# Nanobody mutations against a Streptomyces acyl carrier protein

The target was an acyl carrier protein from Streptomyces violaceorubidus, possibly a single domain of a larger protein. The site was an acidic loop containing a histidine, together with nearby helical residues.

Target sequence: MTPFEMMRLMARTLDISHMETDDSFFEFGGNSLLAWQMIVELEERYGVRISLLDLVRSPTPDQLAAFVADRGTLDSTANR

Starting nanobody (VHH): QVQLQESGGGLVQAGSSLRLACAATGSIISNYRVGWYRQAPGKQRGMVAIISRYGIINYADSVKGRFTISRDNAKNTVYLQMNSLKPEDTATYYCHAKDTSSSGVSSRKNKYWGQGTQVTVSS

Computed backbone of the complex, before any changes:
């Protein structure tokens, strides 16, 4: 996923009309419910599995996209 | 380089109104995303209201319908009109500006914060 695709997903989940790739999901109104909604959609639409802690540690579109990209190259066995 | 100065904070009763102002110097803020963030004791900083350089506005859910962000380009100033204030609006309010242009100019410092202004709402 690109940072822009991640930003669009976060903005849709937060129900906001303006977000940039370095805006924090949690500063922009994210909570645990909205985080779980996004985690479910990441898996359903993009085949990407993350934990709530992964999102807390990588809360911007830039950071989360980089985290997912790095894990994807190292996590080839996660699709067991 | 941009300097931001907040004003308009204070101690008011619940139900009162305040208007915060963020005056900018050093650059024209019409090219920036400008916004208000707040941090209360024991809480993380959160977005209150932002206005993009194209005029797209976001509000935090907790302030929708009560707060209005606006921009006055002639005064190089962004305002936050805060109506129907509640004790839970008590926080330090910070102005934030981000240069969102993609010009070839150096972008090493493209984000600026004000010093903050205290808003205290008593019940």
């Amino acid at each position: 996923m690109t940072p822009f695709e991640m930003m669009r997903l976060m903005a849709r989940t937060l129900d906001i009309s303006h977000m940039e790739t370095d805006d924090s999901f949690f500063e922009f109104g994210g909570n645990s419910l909205l985080a779980w909604q996004m985690i479910v959609e990441l898996e359903e639409r993009y085949g990407v599995r993350i934990s709530l802690l992964d999102l807390v540690r990588s809360p911007t579109p830039d950071q989360l996209a980089a985290f997912v990209a790095d894990r994807g190259t190292l996590d080839s066995t996660a699709n067991r | 380089q941009v300097q931001l100065q907040e004003s308009g904070g204070g101690l008011v009763q619940a139900g009162s109104s305040l208007r915060l102002a963020c005056a900018a110097t050093g650059s024209i803020i019409s090219n920036y995303r400008v916004g208000w963030y707040r941090q209360a004791p024991g809480k993380q900083r959160g977005m209150v209201a932002i206005i993009s350089r194209y005029g797209i506005i976001n509000y935090a859910d907790s302030v929708k319908g009560r707060f209005t962000i606006s921009r006055d380009n002639a005064k190089n100033t962004v305002y936050l009109q805060m109506n129907s204030l509640k004790p839970e609006d008590t926080a330090t309010y910070y102005c934030h500006a981000k240069d969102t242009s993609s010009s070839g100019v150096s972008s090493r410092k493209n984000k600026y914060w004000g010093q903050g202004t205290q808003v205290t709402v008593s019940s």

Nothing was measured experimentally; all structures and effects on binding were computed predictions. Residues are numbered sequentially along each chain, not by an antibody scheme.

In the starting model, the binder's Arg33 in CDR1 and Ile50, Ser52, Ile56 and Asn58 in CDR2 surrounded target His18. Framework residues Tyr37 and Met47 lay against target Phe28. Salt bridges joined binder Arg33 to target Asp23, binder Arg45 to target Glu27, binder Lys98 to target Glu20 and Asp22, and binder Lys111 to target Asp22. Each variant was built on, and compared with, the best design so far, called the reference. All mutations were in the binder.

## Lys98Leu and Thr100Ser

Lys98Leu and Thr100Ser, both in CDR3, were predicted to strengthen binding, and the variant became the reference. Leu98 gave up the lysine's salt bridges and simply rested against target Glu20, while Ser100 kept only a trace of the threonine's contact with that glutamate.

Further along CDR3, Val105 gained contact with target Pro3 and Phe4, and the Ser106 backbone formed a hydrogen bond to target Thr21. A better-seated loop may have outweighed the lost charge pairs, though neither mutation could be credited alone.

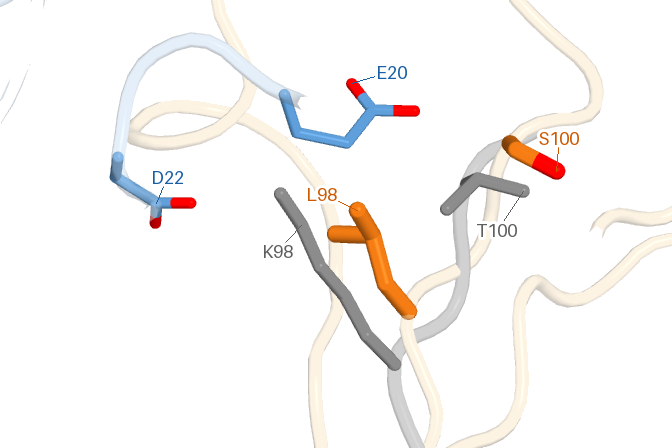
Lys98Leu and Thr100Ser near target Glu20 and Asp22, with old side chains in gray, new ones in orange and target residues in blue. Here and below, any dashes link polar atoms that lie close in one sampled model; the text goes by what most predictions agree on, which may be fewer bonds.

## Asn58Gln, Leu98Lys and Lys109Ser

With Asn58Gln, Leu98Lys and Lys109Ser, the modelled interaction got far weaker, and the reference was kept. Binder Asn58 had hydrogen-bonded to target Ser17 and the backbone of Ser17 and His18. In CDR3, Leu98 had leaned on target Glu20 while Lys109 formed a salt bridge with it. The variant could not be placed reliably, so its contacts were unknown; changing both of these Glu20 partners was one plausible cost.

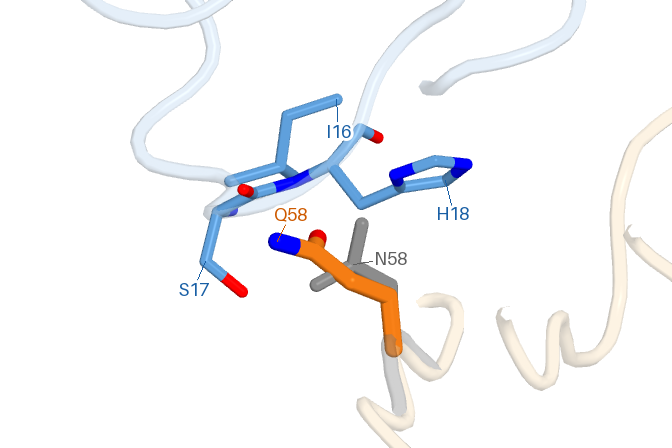
Asn58Gln, laid onto the reference pose, beside target Ile16, Ser17 and His18.

## Asn58Gln and Lys111Gln

The variant combining Asn58Gln with Lys111Gln was predicted to bind far worse and was dropped. Lys111 in CDR3 had paired with target Asp22, and a neutral glutamine can hydrogen-bond but cannot form a salt bridge. With no dependable structure, that loss could not be separated from the longer amide at binder position 58.

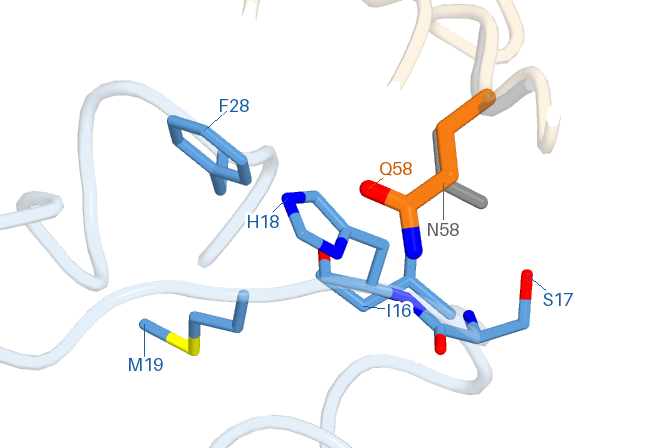
Asn58Gln, overlaid on the reference pose, with target Ile16, Ser17, His18, Met19 and Phe28.

## Ser107Asp and Lys109Tyr

Ser107Asp and Lys109Tyr in CDR3 were predicted to weaken binding greatly and were not kept. Ser107 had hydrogen-bonded to target Asp62, and Lys109 had paired with target Glu20. The model settled on no clear arrangement, but adding a carboxylate beside an aspartate while removing a positive charge probably suited this acidic surface poorly.

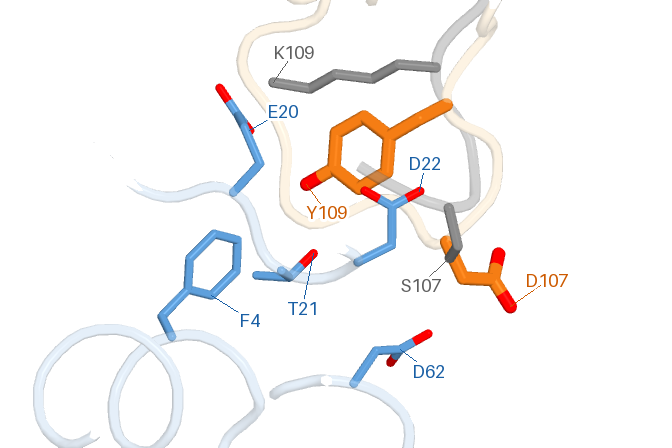
Ser107Asp and Lys109Tyr on the reference pose, with target Phe4, Glu20, Thr21, Asp22 and Asp62.

## Arg33His and Ser52Tyr

Arg33His with Ser52Tyr made the modelled interaction much weaker, leaving the reference unchanged. Both original residues had touched target His18, and Arg33 had also hydrogen-bonded to it and paired with target Asp23. Histidine is shorter than arginine and mostly neutral, while tyrosine may have crowded the serine's space. No trustworthy pose was available to test either idea.

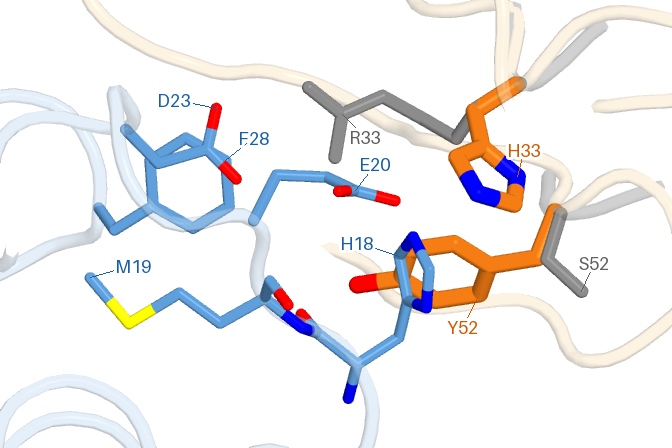
Arg33His and Ser52Tyr on the reference pose, near target His18, Glu20, Asp23 and Phe28.

## Ser52Thr, Val105Pro and Ser106Gly

The variant carrying Ser52Thr, Val105Pro and Ser106Gly was predicted to bind worse and was set aside. Thr52 preserved the contact with target His18. In CDR3, however, Val105 had rested on target Pro3, Phe4 and Thr21, and Ser106 had hydrogen-bonded to target Thr21 and Asp22; neither replacement held a lasting contact.

Binder Ser107 also lost its bond to target Asp62, and new interactions of binder Lys109 with target Thr21 and Asp22 apparently did not compensate. Glycine lacks the serine hydroxyl and adds flexibility, which may have loosened this stretch.

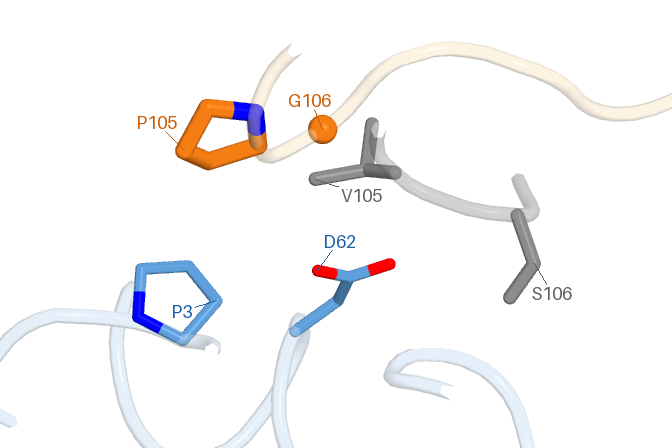
Ser106Gly and Val105Pro with target Pro3 and Asp62, the reference binder laid onto the variant's pose.

## Ser52Thr, Asn58Gln and Val105Pro

With Ser52Thr, Asn58Gln and Val105Pro, the modelled interaction got stronger, and all three mutations entered the reference. Thr52 still lay against target His18, and Gln58 reproduced the asparagine's contacts with target Ile16, Ser17 and His18, including the hydrogen bonds. Pro105 only grazed target Phe4, Thr21 and Asp62.

The gains appeared elsewhere: binder Arg33 met target Glu20, binder Arg45 settled against target Glu27, and the backbone of binder Ser107 bonded to target Asp62. Proline may have stiffened CDR3 favorably, but no mutation was isolated. All three had appeared in variants predicted to bind worse, which shifted suspicion onto their earlier companions, notably Lys111Gln and Ser106Gly.

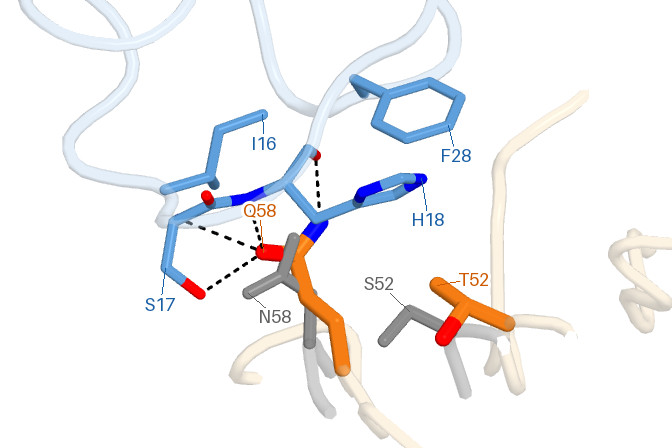
Asn58Gln and Ser52Thr beside target Ile16, Ser17, His18 and Phe28.

## Arg108Pro and Lys111Gln

Arg108Pro and Lys111Gln were predicted to weaken binding sharply against the new reference and were discarded. No reliable complex emerged. Lys111Gln again removed the charge that had paired with target Asp22. Binder Arg108 had made no persistent contact, but proline could have distorted CDR3 as well as removing another positive charge.

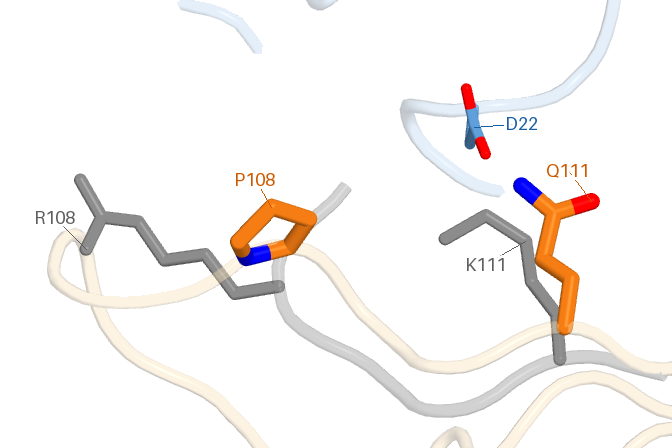
Lys111Gln and Arg108Pro, laid onto the reference pose, with target Asp22.

## Leu98Lys, Gly104Leu and Ser106Gly

The CDR3 variant with Leu98Lys, Gly104Leu and Ser106Gly was predicted to bind far worse and was not retained. In the reference, Leu98 contacted target Glu20, Gly104 brushed target Phe4, and Ser106 hydrogen-bonded to target Glu20 and Thr21. Losing the serine hydroxyl was a likely cost, although the variant's placement was too uncertain to apportion blame.

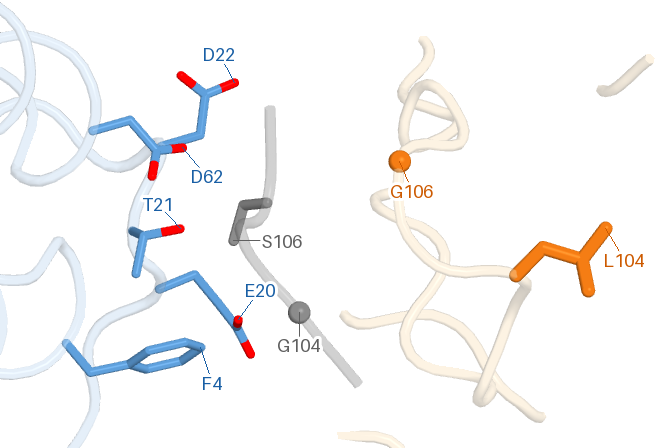
Ser106Gly and Gly104Leu on the reference pose, with target Phe4, Glu20, Thr21, Asp22 and Asp62.

## Gln58Leu, Gly104Lys and Lys111Leu

After Gln58Leu, Gly104Lys and Lys111Leu, the modelled interaction got far weaker, so the reference stood. Leucine side chains could supply neither the hydrogen bonds from Gln58 to target Ser17 and His18 nor the salt bridge from Lys111 to target Asp22. The variant had no well-defined pose, and a lysine elsewhere in CDR3 evidently did not rescue it.

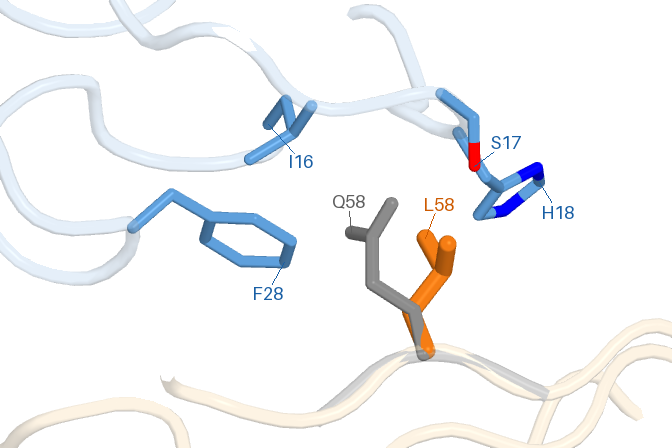
Gln58Leu, overlaid on the reference pose, near target Ile16, Ser17, His18 and Phe28.

## Ser106Gly and Lys109Ser

Ser106Gly paired with Lys109Ser was predicted to weaken binding greatly and was rejected. Binder Lys109 by now only skimmed target Glu20, whereas binder Ser106 was closely engaged with target Glu20, Thr21 and Asp22. That made the serine the likelier loss, though the complex could not be modelled with confidence and the lysine's charge may have helped from a distance.

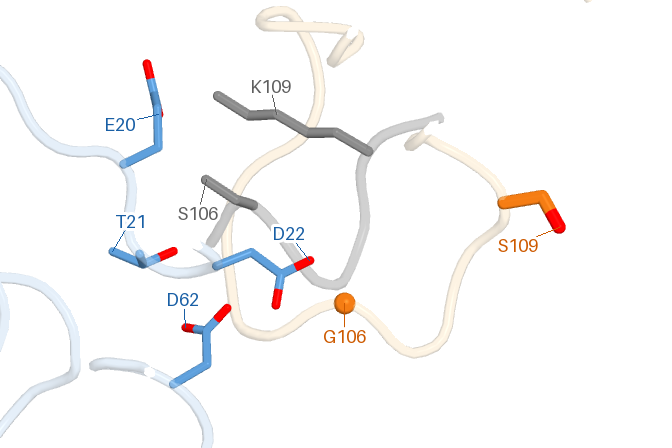
Ser106Gly and Lys109Ser on the reference pose, with target Glu20, Thr21, Asp22 and Asp62.

## Gly104Ser and Pro105Ile

The variant with Gly104Ser and Pro105Ile was predicted to bind much worse and went no further. Both original residues had touched the target only lightly, around Phe4, and the variant gave no dependable pose, so contacts did not explain the result. The glycine and proline may have supported a turn that positioned binder Ser106 and Ser107.

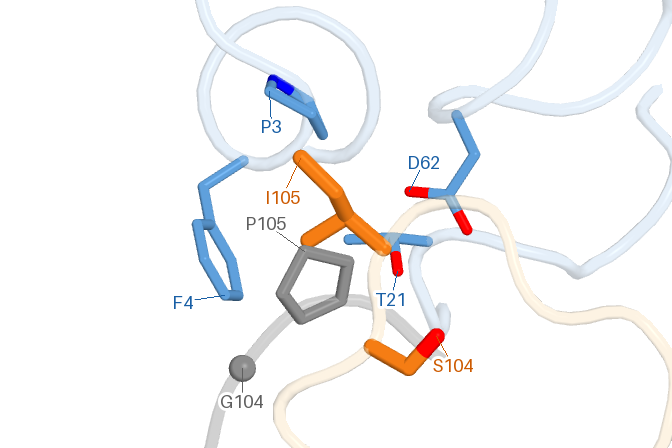
Pro105Ile and Gly104Ser near target Pro3, Phe4, Thr21 and Asp62.

## Leu98Lys and Ser106Gly

Leu98Lys with Ser106Gly left the modelled interaction far weaker, and neither was adopted. The pair replaced the leucine against target Glu20 and removed the hydroxyl beside target Glu20 and Thr21. Although no new contacts could be trusted, the result showed that these mutations did not need Gly104Leu to produce a large predicted loss.

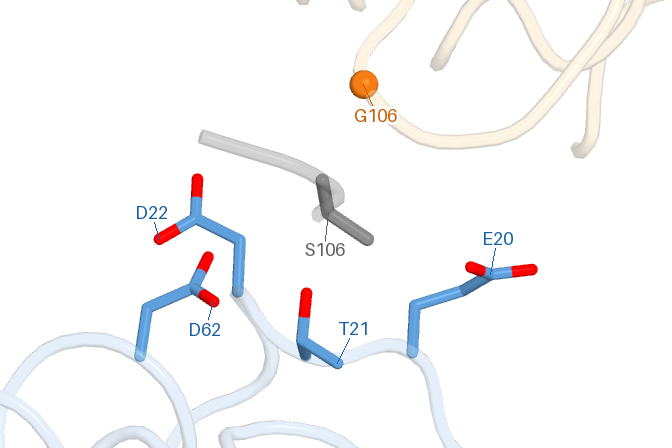
Ser106Gly, laid onto the reference pose, with target Glu20, Thr21, Asp22 and Asp62.

## Leu98Lys and Gly104Leu

Leu98Lys and Gly104Leu were predicted to weaken binding severely, and the reference stayed. Binder Ser106 was intact here, yet the binding arrangement remained uncertain. Lysine at position 98 had formed salt bridges with target Glu20 and Asp22 in the starting design, but every variant restoring it fared poorly. Leucine may have suited the loop better, although the reversal was never tested alone, and bulk at binder position 104 near target Phe4 could also have interfered.

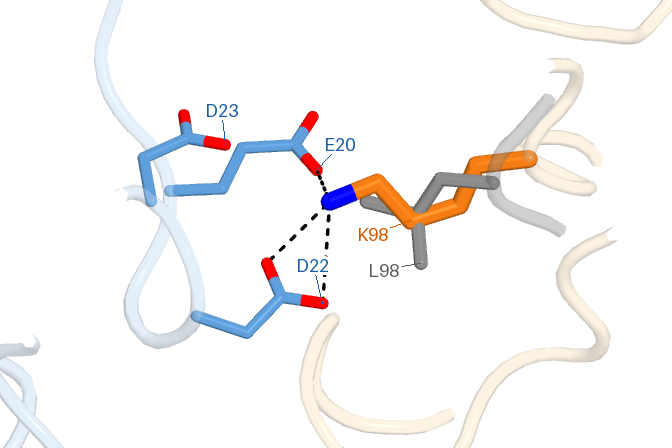
Leu98Lys beside target Glu20, Asp22 and Asp23.

## Ile50Leu, Thr52Asp and Ser106Lys

With Ile50Leu, Thr52Asp and Ser106Lys, the variant was predicted to bind far worse and was dropped. In CDR2, Leu50 lay against target Phe28 instead of His18, and Asp52 scarcely reached that histidine. In CDR3, Lys106 held none of the serine's contacts.

Binder Arg33 also lost its contacts with target His18 and Glu20, while binder Tyr37 gained one with target Glu27. The cluster around the histidine seemed to have opened, and the added lysine found no stable partner on the acidic loop.

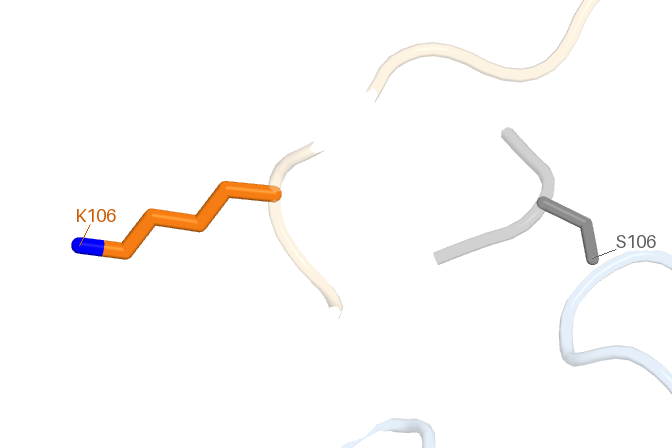
Ser106Lys, with the reference binder laid onto the variant's pose.

## Thr52Asn, Gly104Arg and Ser106Lys

Thr52Asn, Gly104Arg and Ser106Lys made the modelled interaction much weaker and were not carried forward. Thr52 had rested on target His18, while Gly104 and Ser106 had sat near target Phe4 and Thr21, respectively. No credible pose resulted, but long cationic side chains may have fitted poorly at these compact CDR3 positions despite their complementary charge.

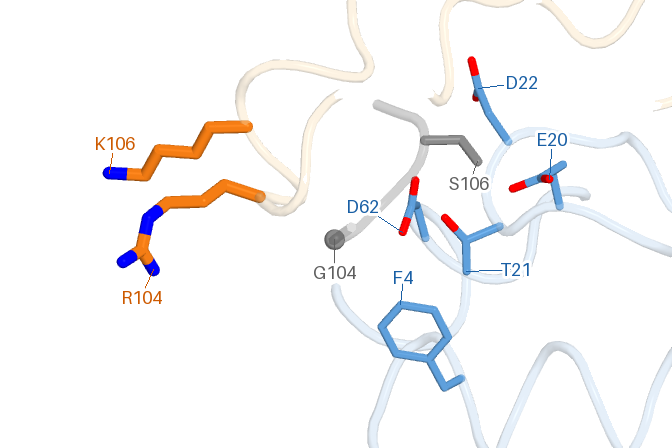
Ser106Lys and Gly104Arg on the reference pose, with target Phe4, Glu20, Thr21, Asp22 and Asp62.

## Arg33Lys and Ser106Arg

Arg33Lys and Ser106Arg were predicted to weaken binding greatly, so the reference was retained. Lysine kept the charge at position 33 but lacked the flat guanidinium group, which can engage partners such as target His18 and Asp23 together. Arginine at 106 probably could not reproduce the serine's short-range hydrogen bonds. Both explanations remained inferences, as the variant's position on the target was unresolved.

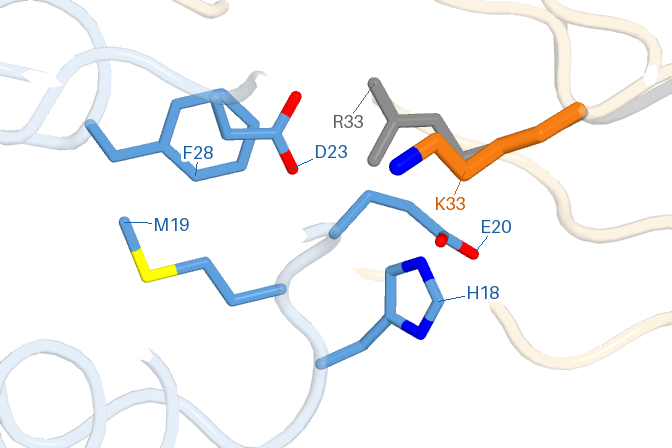
Arg33Lys, overlaid on the reference pose, near target His18, Glu20, Asp23 and Phe28.

## Arg33Asn and Leu98Met

The variant with Arg33Asn and Leu98Met was predicted to bind far worse and was not kept. Asparagine lacked the reach and charge behind the arginine's salt bridge to target Asp23, whereas methionine preserved a nonpolar side chain where leucine had met target Glu20. The arginine was therefore the likelier loss, though no reliable structure confirmed it.

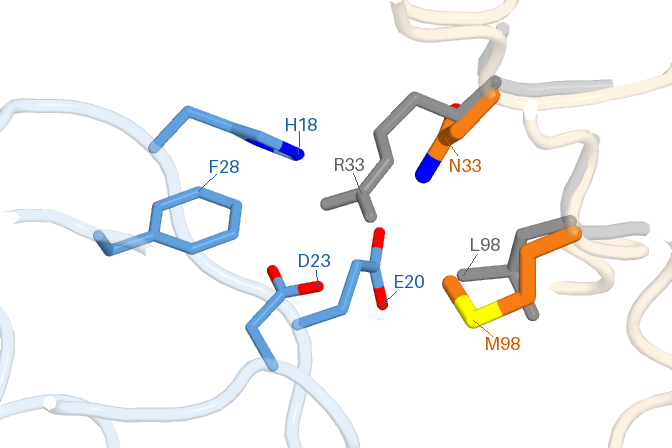
Arg33Asn and Leu98Met on the reference pose, with target His18, Glu20, Asp23 and Phe28.

## Ser52Thr, Asn58Gln, Lys98Leu, Thr100Ser and Val105Pro together

The best design overall carried these five mutations. It was predicted to bind far better than the starting nanobody, with moderate confidence in the modelled interface.

Final sequence: QVQLQESGGGLVQAGSSLRLACAATGSIISNYRVGWYRQAPGKQRGMVAIITRYGIIQYADSVKGRFTISRDNAKNTVYLQMNSLKPEDTATYYCHALDSSSSGPSSRKNKYWGQGTQVTVSS

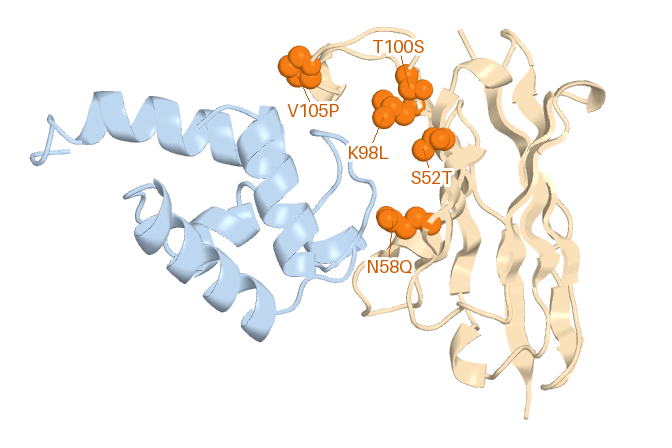
The whole final complex, with the target in pale blue, the binder in pale orange and side chains that differ from the start as orange spheres.

The predictions favored a close fit around target His18: arginine at binder position 33, also reaching target Asp23, isoleucine at 50, a small hydroxyl side chain at 52, and an amide at 58 to bond with the target backbone. Framework Tyr37, Arg45 and Met47 covered target Glu27 and Phe28, but were never varied.

In CDR3, they favored leucine at 98 against target Glu20, serine at 106 bonding to target Glu20 and Thr21, serine at 107 for target Asp62, and lysine at 111 for target Asp22. Binder Gly104 and Pro105 probably contributed loop shape more than contact.

The predictions disfavored variants that replaced binder Arg33, Ser106 or Lys111, enlarged Gly104, or put aspartate at 52 or 107. Adding positive charge to CDR3 brought no predicted gain in any combination tried, despite the acidic site. Because mutations always came in groups, these preferences applied most securely to the combinations modelled.